The target is a C-type lectin domain-containing protein from Cyprinidae, possibly a single domain of it.

Target sequence: FPEFLSVKVFLEVFKLISGSLFGKPCYELVLIRESKTWTEALRYCRDRDMDLVSVDSEQMQRRAMNVTSSASSDHVWLGLHHSCTVGLWFWVNGQTTCYDQWASDYDIDLDKCDETVRSGAIRTRDQLWISRPETDRNNFICNKPP

Starting minibinder: MKIDKIDFFEVIRIIDRIMKEKGKFSKEELKELLKEILSLYDLDDEDIEELADEFVEYIIEKQ

This is the structural model for those sequences.
């Protein structure tokens, strides 16, 4: 492991490079119309050099909404996962959680971790985010790097 | 251990993000959080335990 490299410095430089130097990366979003548990969906994407989508901006939300139009499940998995260790949501790729689109009827009490671990999904009827047990089987969006 | 199965910077980015919201963790709390994050990769339990210990040492050294 690179012990000599500051994580904070690396992340700051990485943000600048990703946003500026090589043109704006155009990640392709791929809807997978197979219904899988959240963990199976994550594995599916990562086995193909993709990742479950992170929706960290309004632009990414609009793009995710566009691909969910062809979904066959009532919810579509995102790369959004609840940590029962710390009681927080995080994107599996480490992107910030400042942007959100949680449905107004999202019940935070469901994230008490007294049952199955929960993951985030787009609800197809209104395209807002809702938590679902990670054992539910849903379509999902992989994010393919350029 | 199959280090090529994980993304070191992805794990650290998640930890750094969480620590900014929750503040400092004890060594034990940090290890449990790391094991939870590492379980998202295709690793067996022995590898998760070993890697969590290595990440804890790296992160505590940086504090």
């Amino acid at each position: 492991f690179p012990e000599f490299l500051s994580v904070k410095v690396f992340l700051e430089v990485f943000k600048l490079i990703s946003g500026s130097l090589f043109g704006k990366p155009c990640y392709e979003l791929v809807l997978i119309r197979e219904s899988k548990t959240w963990t199976e969906a994550l594995r599916y994407c990562r086995d193909r050099d993709m990742d479950l989508v992170s929706v960290d901006s309004e632009q990414m939300q609009r793009r995710a909404m566009n691909v969910t139009s062809s979904a066959s499940s009532d919810h579509v998995w995102l790369g959004l996962h609840h940590s029962c260790t710390v009681g927080l949501w995080f994107w599996v790729n480490g992107q910030t959680t400042c942007y959100d689109q949680w449905a107004s009827d999202y019940d935070i009490d469901l994230d008490k971790c007294d049952e199955t671990v929960r993951s985030g999904a787009i609800r197809t009827r209104d395209q807002l985010w809702i938590s679902r047990p990670e054992t539910d089987r849903n379509n999902f969006i992989c994010n393919k790097p350029p | 251990m199959k280090i090529d199965k994980i993304d070191f910077f992805e794990v650290i980015r998640i930890i750094d993000r969480i620590m900014k919201e929750k503040g400092k963790f004890s060594k034990e709390e940090l290890k449990e959080l790391l094991k939870e994050i590492l379980s998202l990769y295709d690793l067996d339990d022995e590898d998760i335990e070993e890697l969590a210990d290595e990440f804890v040492e790296y992160i505590i050294e940086k504090q």

Every structure here is computed, and every change in binding is a prediction rather than a measurement.

## Variant 1: Ile6Pro + Glu36Gln

Binder Ile6 lies in a loop with no steady target contact. Glu36, on the binder's second helix, hydrogen-bonds to target Ser83, Thr85 and the backbone of Cys84. Predicted binding is weaker than for the starting design, and the variant finds no reliable pose. The amide may be a poorer hydrogen-bond acceptor here than the carboxylate, or proline may strain the loop.

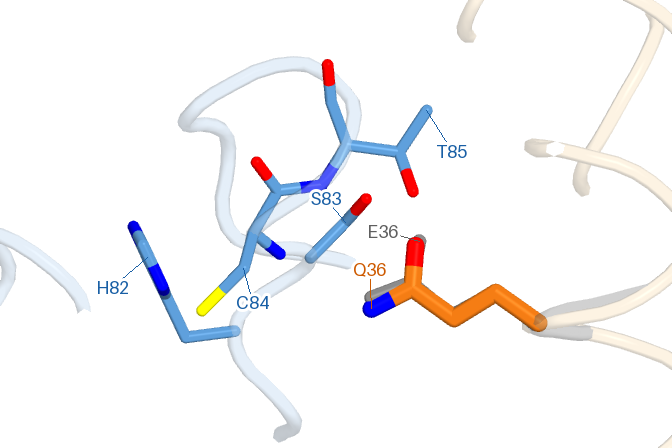
Glu36Gln near target Ser83, Cys84 and Thr85, overlaid on the earlier pose, with the old side chain gray, the new one orange and target residues blue. In every panel, a dashed line is a polar contact in that particular model; only those that persist from model to model count as bonds in the text.

## Variant 2: Phe25Ile + Glu36Met

The binder's loop residue Phe25 rests on target Val86, while Glu36 bonds to the Ser83–Thr85 stretch. The pair is predicted to be deleterious. Ile25 only grazes Val86, Met36 lies against target Phe90 without the old hydrogen bonds, and binder Leu33 leaves Thr85 and Val86. A looser hold on this loop probably outweighs the new contacts.

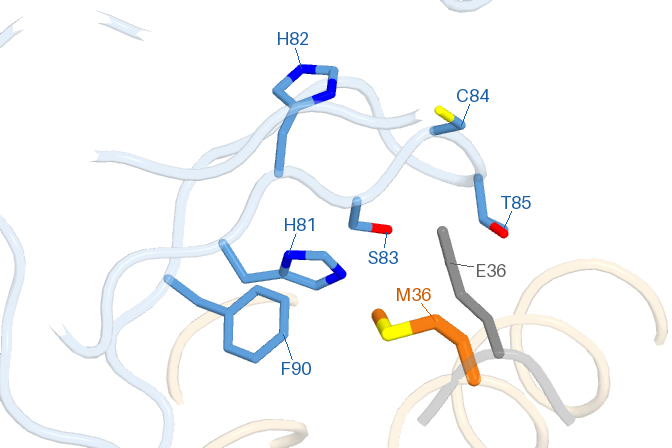
Glu36Met with target Ser83, Thr85 and Phe90.

## Variant 3: Phe9Leu + Glu10Gln + Asp16Tyr

All three sit on the binder's first helix. Phe9 touches target Phe10, Glu10 forms a salt bridge with target Arg46 but lies near the like-charged Asp51, and Asp16 has no steady partner. Predicted binding is about the same, so the starting design stays.

In a shifted pose, Gln10 hydrogen-bonds to both Arg46 and Asp51, Leu9 meets target Ser18, and Tyr16 remains free. Binder Arg13 and Lys22 lose their hydrogen bonds to the target backbone. Relief from repulsion may roughly offset the lost bonds.

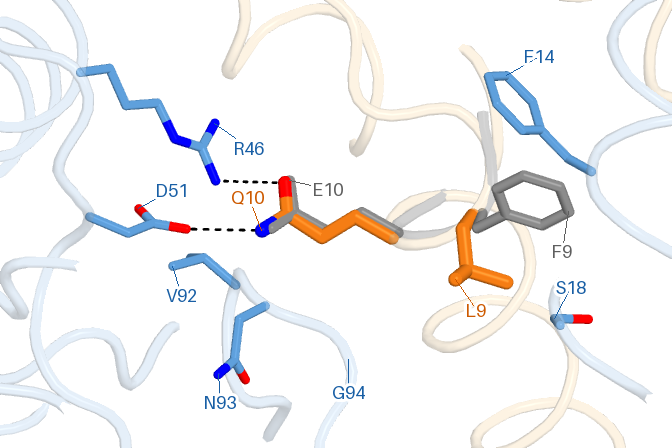
Glu10Gln and Phe9Leu with target Ser18, Arg46 and Asp51, the old binder overlaid on the new pose.

## Variant 4: Leu33Ser

Leu33, on the binder's second helix, packs against target Thr85 and Val86. This single swap weakens predicted binding and leaves the binder's placement uncertain. Serine is probably too small and polar to cover that surface, and it also favors a helix less than leucine does.

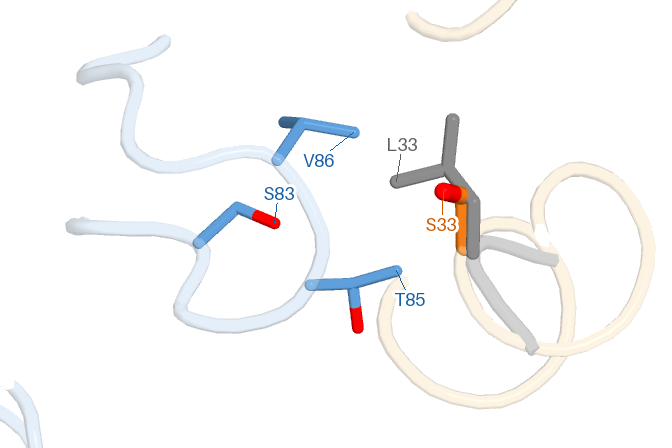
Leu33Ser beside target Thr85 and Val86, overlaid on the earlier pose.

## Variant 5: Arg13Gln + Ile14Asn + Asp42Asn

On the binder's first helix, Arg13 hydrogen-bonds to the backbone of target Asn93 and Ile14 covers target Phe90 and Val92. Binder Asp42, in a loop, touches target Arg43. Predicted binding is much weaker, with no dependable pose. Placing a polar amide on a hydrophobic patch is a plausible cause, although two charges disappear at the same time.

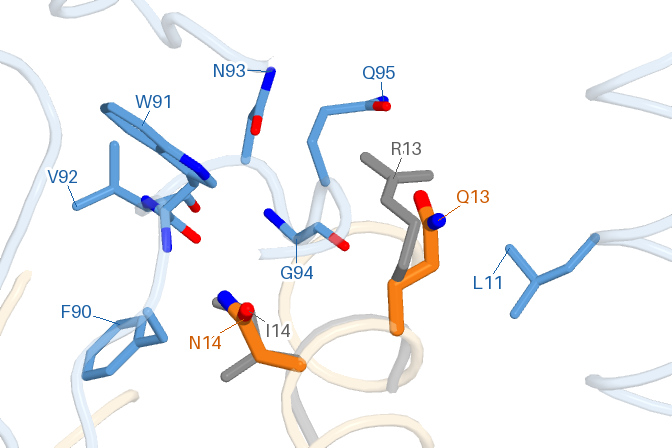
Ile14Asn and Arg13Gln near target Phe90, Val92 and Asn93, overlaid on the earlier pose.

## Variant 6: Phe9Tyr + Glu32Arg + Lys62Asn

Binder Phe9 contacts target Phe10. Glu32, on the second helix, brushes target Thr85, and Lys62, on the third, brushes target Glu3. The set is predicted to be neutral and is not kept. Tyr9 moves to target Phe14, Arg32 still skims Thr85, and Asn62 lightly meets target Glu12 and Lys15. These positions seem peripheral enough to tolerate the changes.

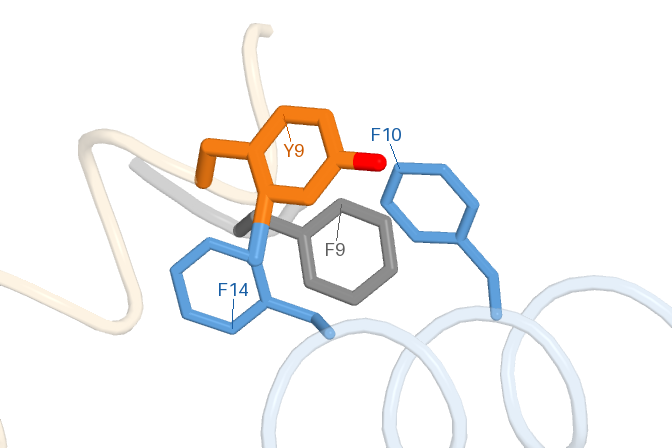
Phe9Tyr with target Phe10 and Phe14, the old binder overlaid on the new pose.

## Variant 7: Ile14Tyr + Lys22Asn + Leu33His

Binder Ile14 sits on target Phe90 and Val92, and Leu33 on Thr85 and Val86. Lys22, on the first helix, bonds to the Val86 backbone and leans on target Leu88. Together the swaps are predicted to be deleterious, and no clear pose emerges. Rings may fit poorly where branched aliphatic side chains sat, and asparagine lacks lysine's reach.

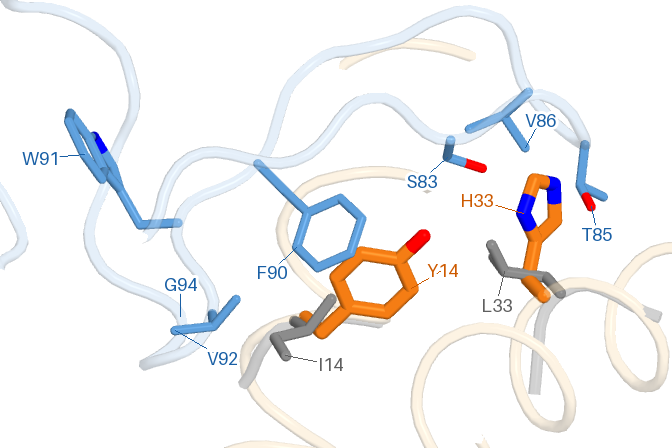
Ile14Tyr and Leu33His near target Thr85, Val86, Phe90 and Val92, overlaid on the earlier pose.

## Variant 8: Ile14Met + Lys22Trp + Leu33Gln

The same binder positions change, again over target Phe90, Val92 and the Thr85–Leu88 stretch. Predicted binding is far weaker, and the complex cannot be modelled with confidence. Gln33 is another polar replacement for leucine, which fits the serine result. Methionine keeps position 14 hydrophobic, but its effect cannot be separated from those of Gln33 and the bulky Trp22.

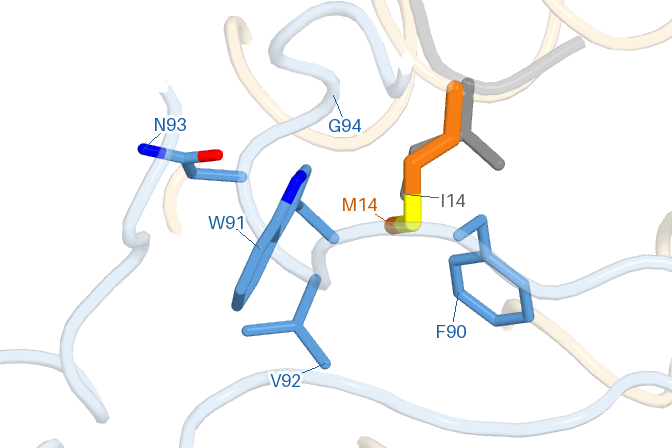
Ile14Met near target Phe90 and Val92, overlaid on the earlier pose.

## Variant 9: Arg17Asn + Glu61Ser

Arg17, on the binder's first helix, hydrogen-bonds to target Thr97. Glu61, on the third helix, sits near the like-charged target Glu3. Predicted binding is much stronger, and this becomes the best design so far.

The pose shifts, with Asn17 bonding to the backbone of target Gly94 and Gln95 and resting on Thr96. Ser61 has no steady contact. A short amide may suit this loop's exposed backbone, and serine removes a likely repulsion; either could account for the gain.

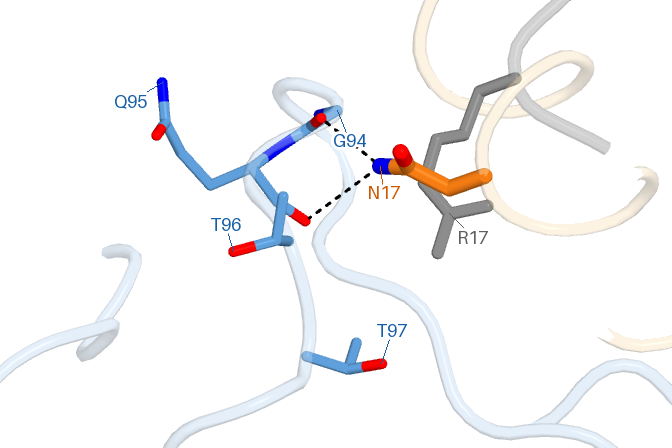
Arg17Asn with target Gly94, Gln95, Thr96 and Thr97.

## Variant 10: Phe9Leu + Ile14Glu

In the best design so far, binder Phe9 touches target Leu16, and Ile14 still covers Phe90 and Val92. The pair is predicted to be strongly deleterious, and the binder has no well-defined placement. Leu9 was tolerated in variant 3, so suspicion falls on Glu14, whose charge would be costly to bury against hydrophobic side chains.

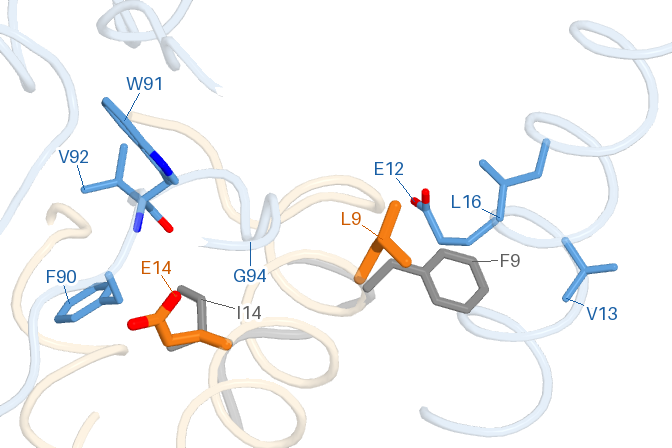
Phe9Leu and Ile14Glu near target Leu16, Phe90 and Val92, overlaid on the earlier pose.

## Variant 11: Glu10Asp + Glu36Lys

Binder Glu10 pairs with target Arg46, and Glu36 bonds to Ser83, Cys84 and Thr85. Predicted binding is much weaker, without a trustworthy pose. Aspartate may fall short of Arg46, while lysine cannot accept the hydrogen bonds that glutamate did.

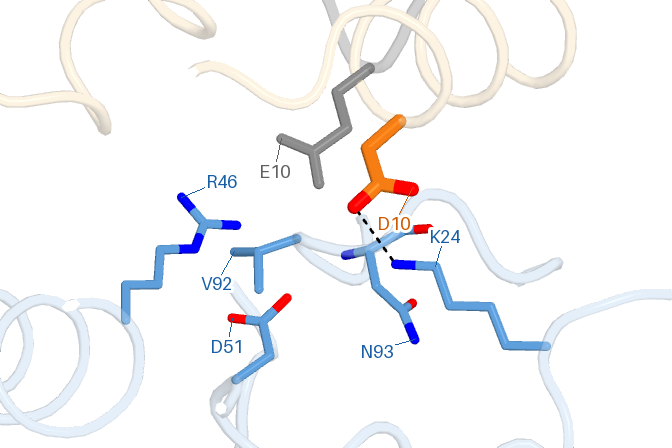
Glu10Asp with target Arg46, Asp51 and Asn93.

## Variant 12: Glu10Asp + Tyr58Leu

Binder Glu10, the partner of target Arg46, is shortened again, this time alongside a swap of Tyr58, which touches target Phe1 from the third helix. Predicted binding is essentially unchanged, and neither swap is kept. Asp10 loses the salt bridge and stays near target Asp51, while Leu58 has no steady contact. The bridge appears dispensable, which points to Lys36 as the main problem in variant 11.

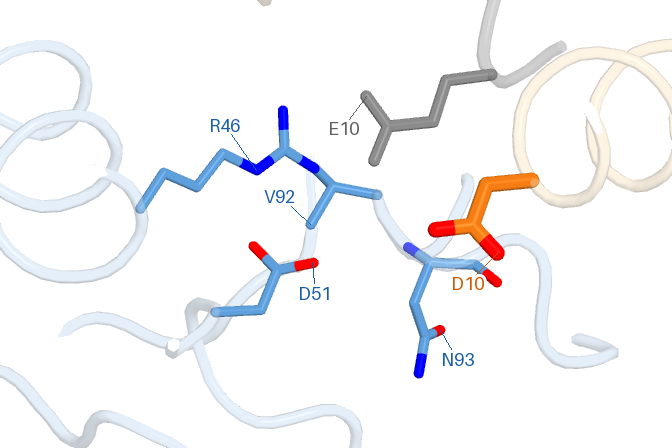
Glu10Asp beside target Arg46, Asp51, Val92 and Asn93.

## Variant 13: Phe9Arg + Leu40Asp + Glu54Arg

Binder Phe9 contacts target Leu16. Leu40, on the second helix, packs against target Trp38 and Phe90, and Glu54, on the third, touches target Phe4. The combination is predicted to be highly deleterious.

The binder shifts, and Asp40 gives up both aromatic contacts while gaining a salt bridge to target Arg46. Arg9 meets target Phe14 and Ile17, Arg54 loses contact, and binder Lys22 and Phe25 release Val86. The new ion pair probably cannot repay the lost hydrophobic packing, though the arginines may share the blame.

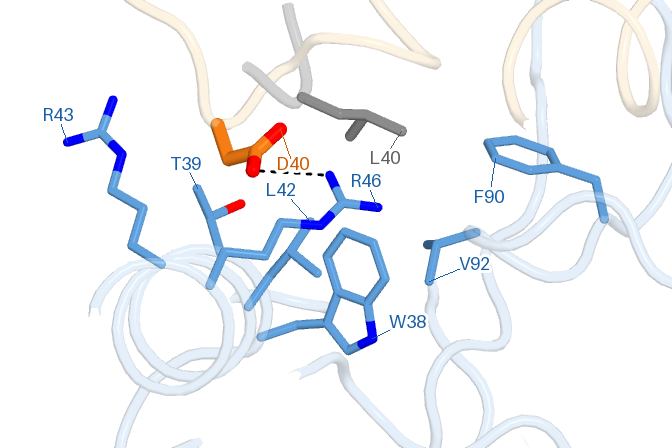
Leu40Asp with target Trp38, Arg43, Arg46 and Phe90.

## Variant 14: Lys62Asn

Lys62, near the binder's C-terminus, now has no steady target contact. The swap is predicted to be neutral and is set aside. The pose shifts, Asn62 grazes target Leu5, and the backbone of binder Leu40 bonds to target Arg46. As in variant 6, position 62 seems to matter little.

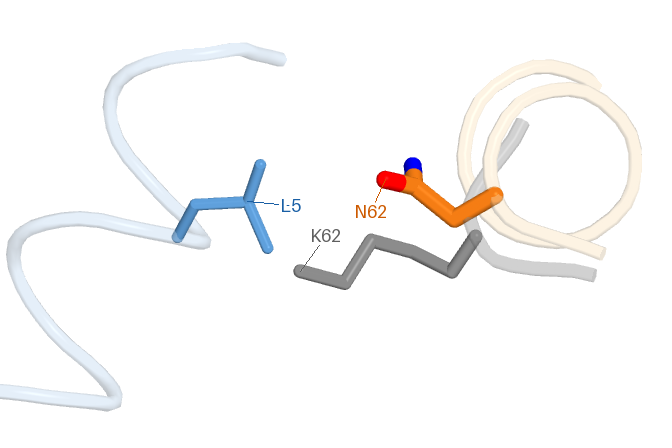
Lys62Asn near target Leu5, the old binder overlaid on the new pose.

## Variant 15: Phe8Arg + Phe9Tyr + Glu29Leu

On the binder's first helix, Phe8 touches target Leu5 and Val9, and Phe9 touches Leu16. Glu29, on the second helix, has no steady partner. Predicted binding is stronger, and all three swaps carry forward.

Arg8 only skims target Phe1, Tyr9 rests on target Phe10, and Leu29 brushes Thr85. The binder's Leu40 backbone gains a bond to target Arg46, while Lys22 loses its bond to Val86. These contacts do not clearly explain the gain.

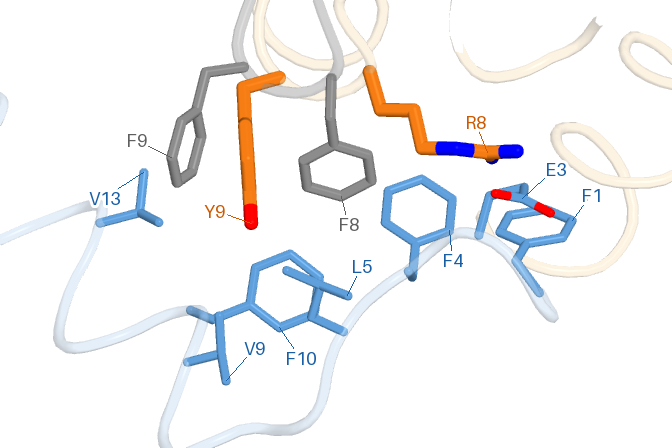
Phe9Tyr and Phe8Arg with target Phe1, Leu5, Val9 and Phe10.

## Variant 16: Ile18Met

Ile18, on the binder's first helix, packs against target Val86 and Leu88. The swap is predicted to be beneficial and is kept. Met18 holds both contacts and also reaches target Phe90, while binder Leu40 adds target His81 and loses its backbone bond to Arg46. The longer, flexible side chain probably fills this hydrophobic patch more completely.

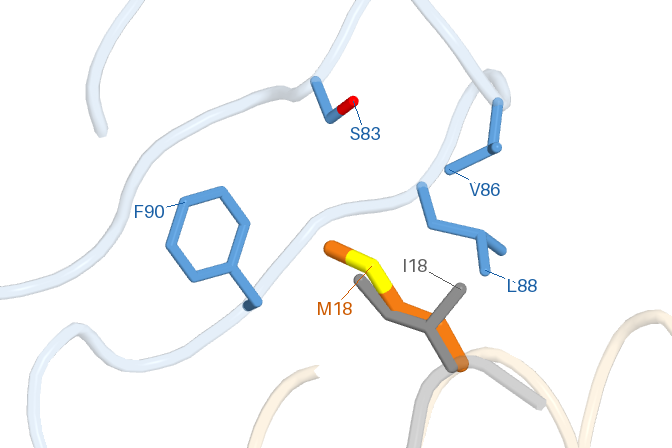
Ile18Met with target Val86, Leu88 and Phe90.

## What this target wants

The best design overall is variant 16, carrying Phe8Arg + Phe9Tyr + Arg17Asn + Ile18Met + Glu29Leu + Glu61Ser. Its interface is modelled with confidence, and its predicted binding is much stronger than that of the starting design.

Final sequence: MKIDKIDRYEVIRIIDNMMKEKGKFSKELLKELLKEILSLYDLDDEDIEELADEFVEYIISKQ

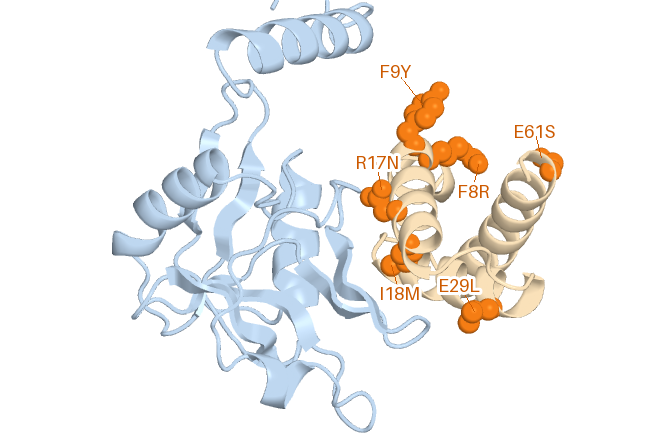
The final complex, with the target pale blue, the binder pale orange and the changed side chains as orange spheres.

The predictions favor hydrophobic cover of target Val86, Leu88, Phe90, Val92 and Trp38, supplied by binder Ile14, Met18, Phe25, Leu33 and Leu40. Single swaps support leucine over serine at 33 and methionine over isoleucine at 18. Every variant that replaces Ile14 has weaker predicted binding, though none changes it alone.

Around this core, the predictions favor hydrogen bonds from binder Glu36 to target Ser83 and Thr85, and from Arg13, Asn17 and Lys22 to the target backbone at Asn93, Gly94 and Val86. Binder positions 10 and 62 appear more forgiving, as do the contacts with the target's N-terminal segment, which change from pose to pose.

The changes to avoid, on these predictions, are polar or charged side chains at binder positions 14, 33 and 40, loss of the carboxylate at 36, and possibly an acidic residue at 61 near target Glu3.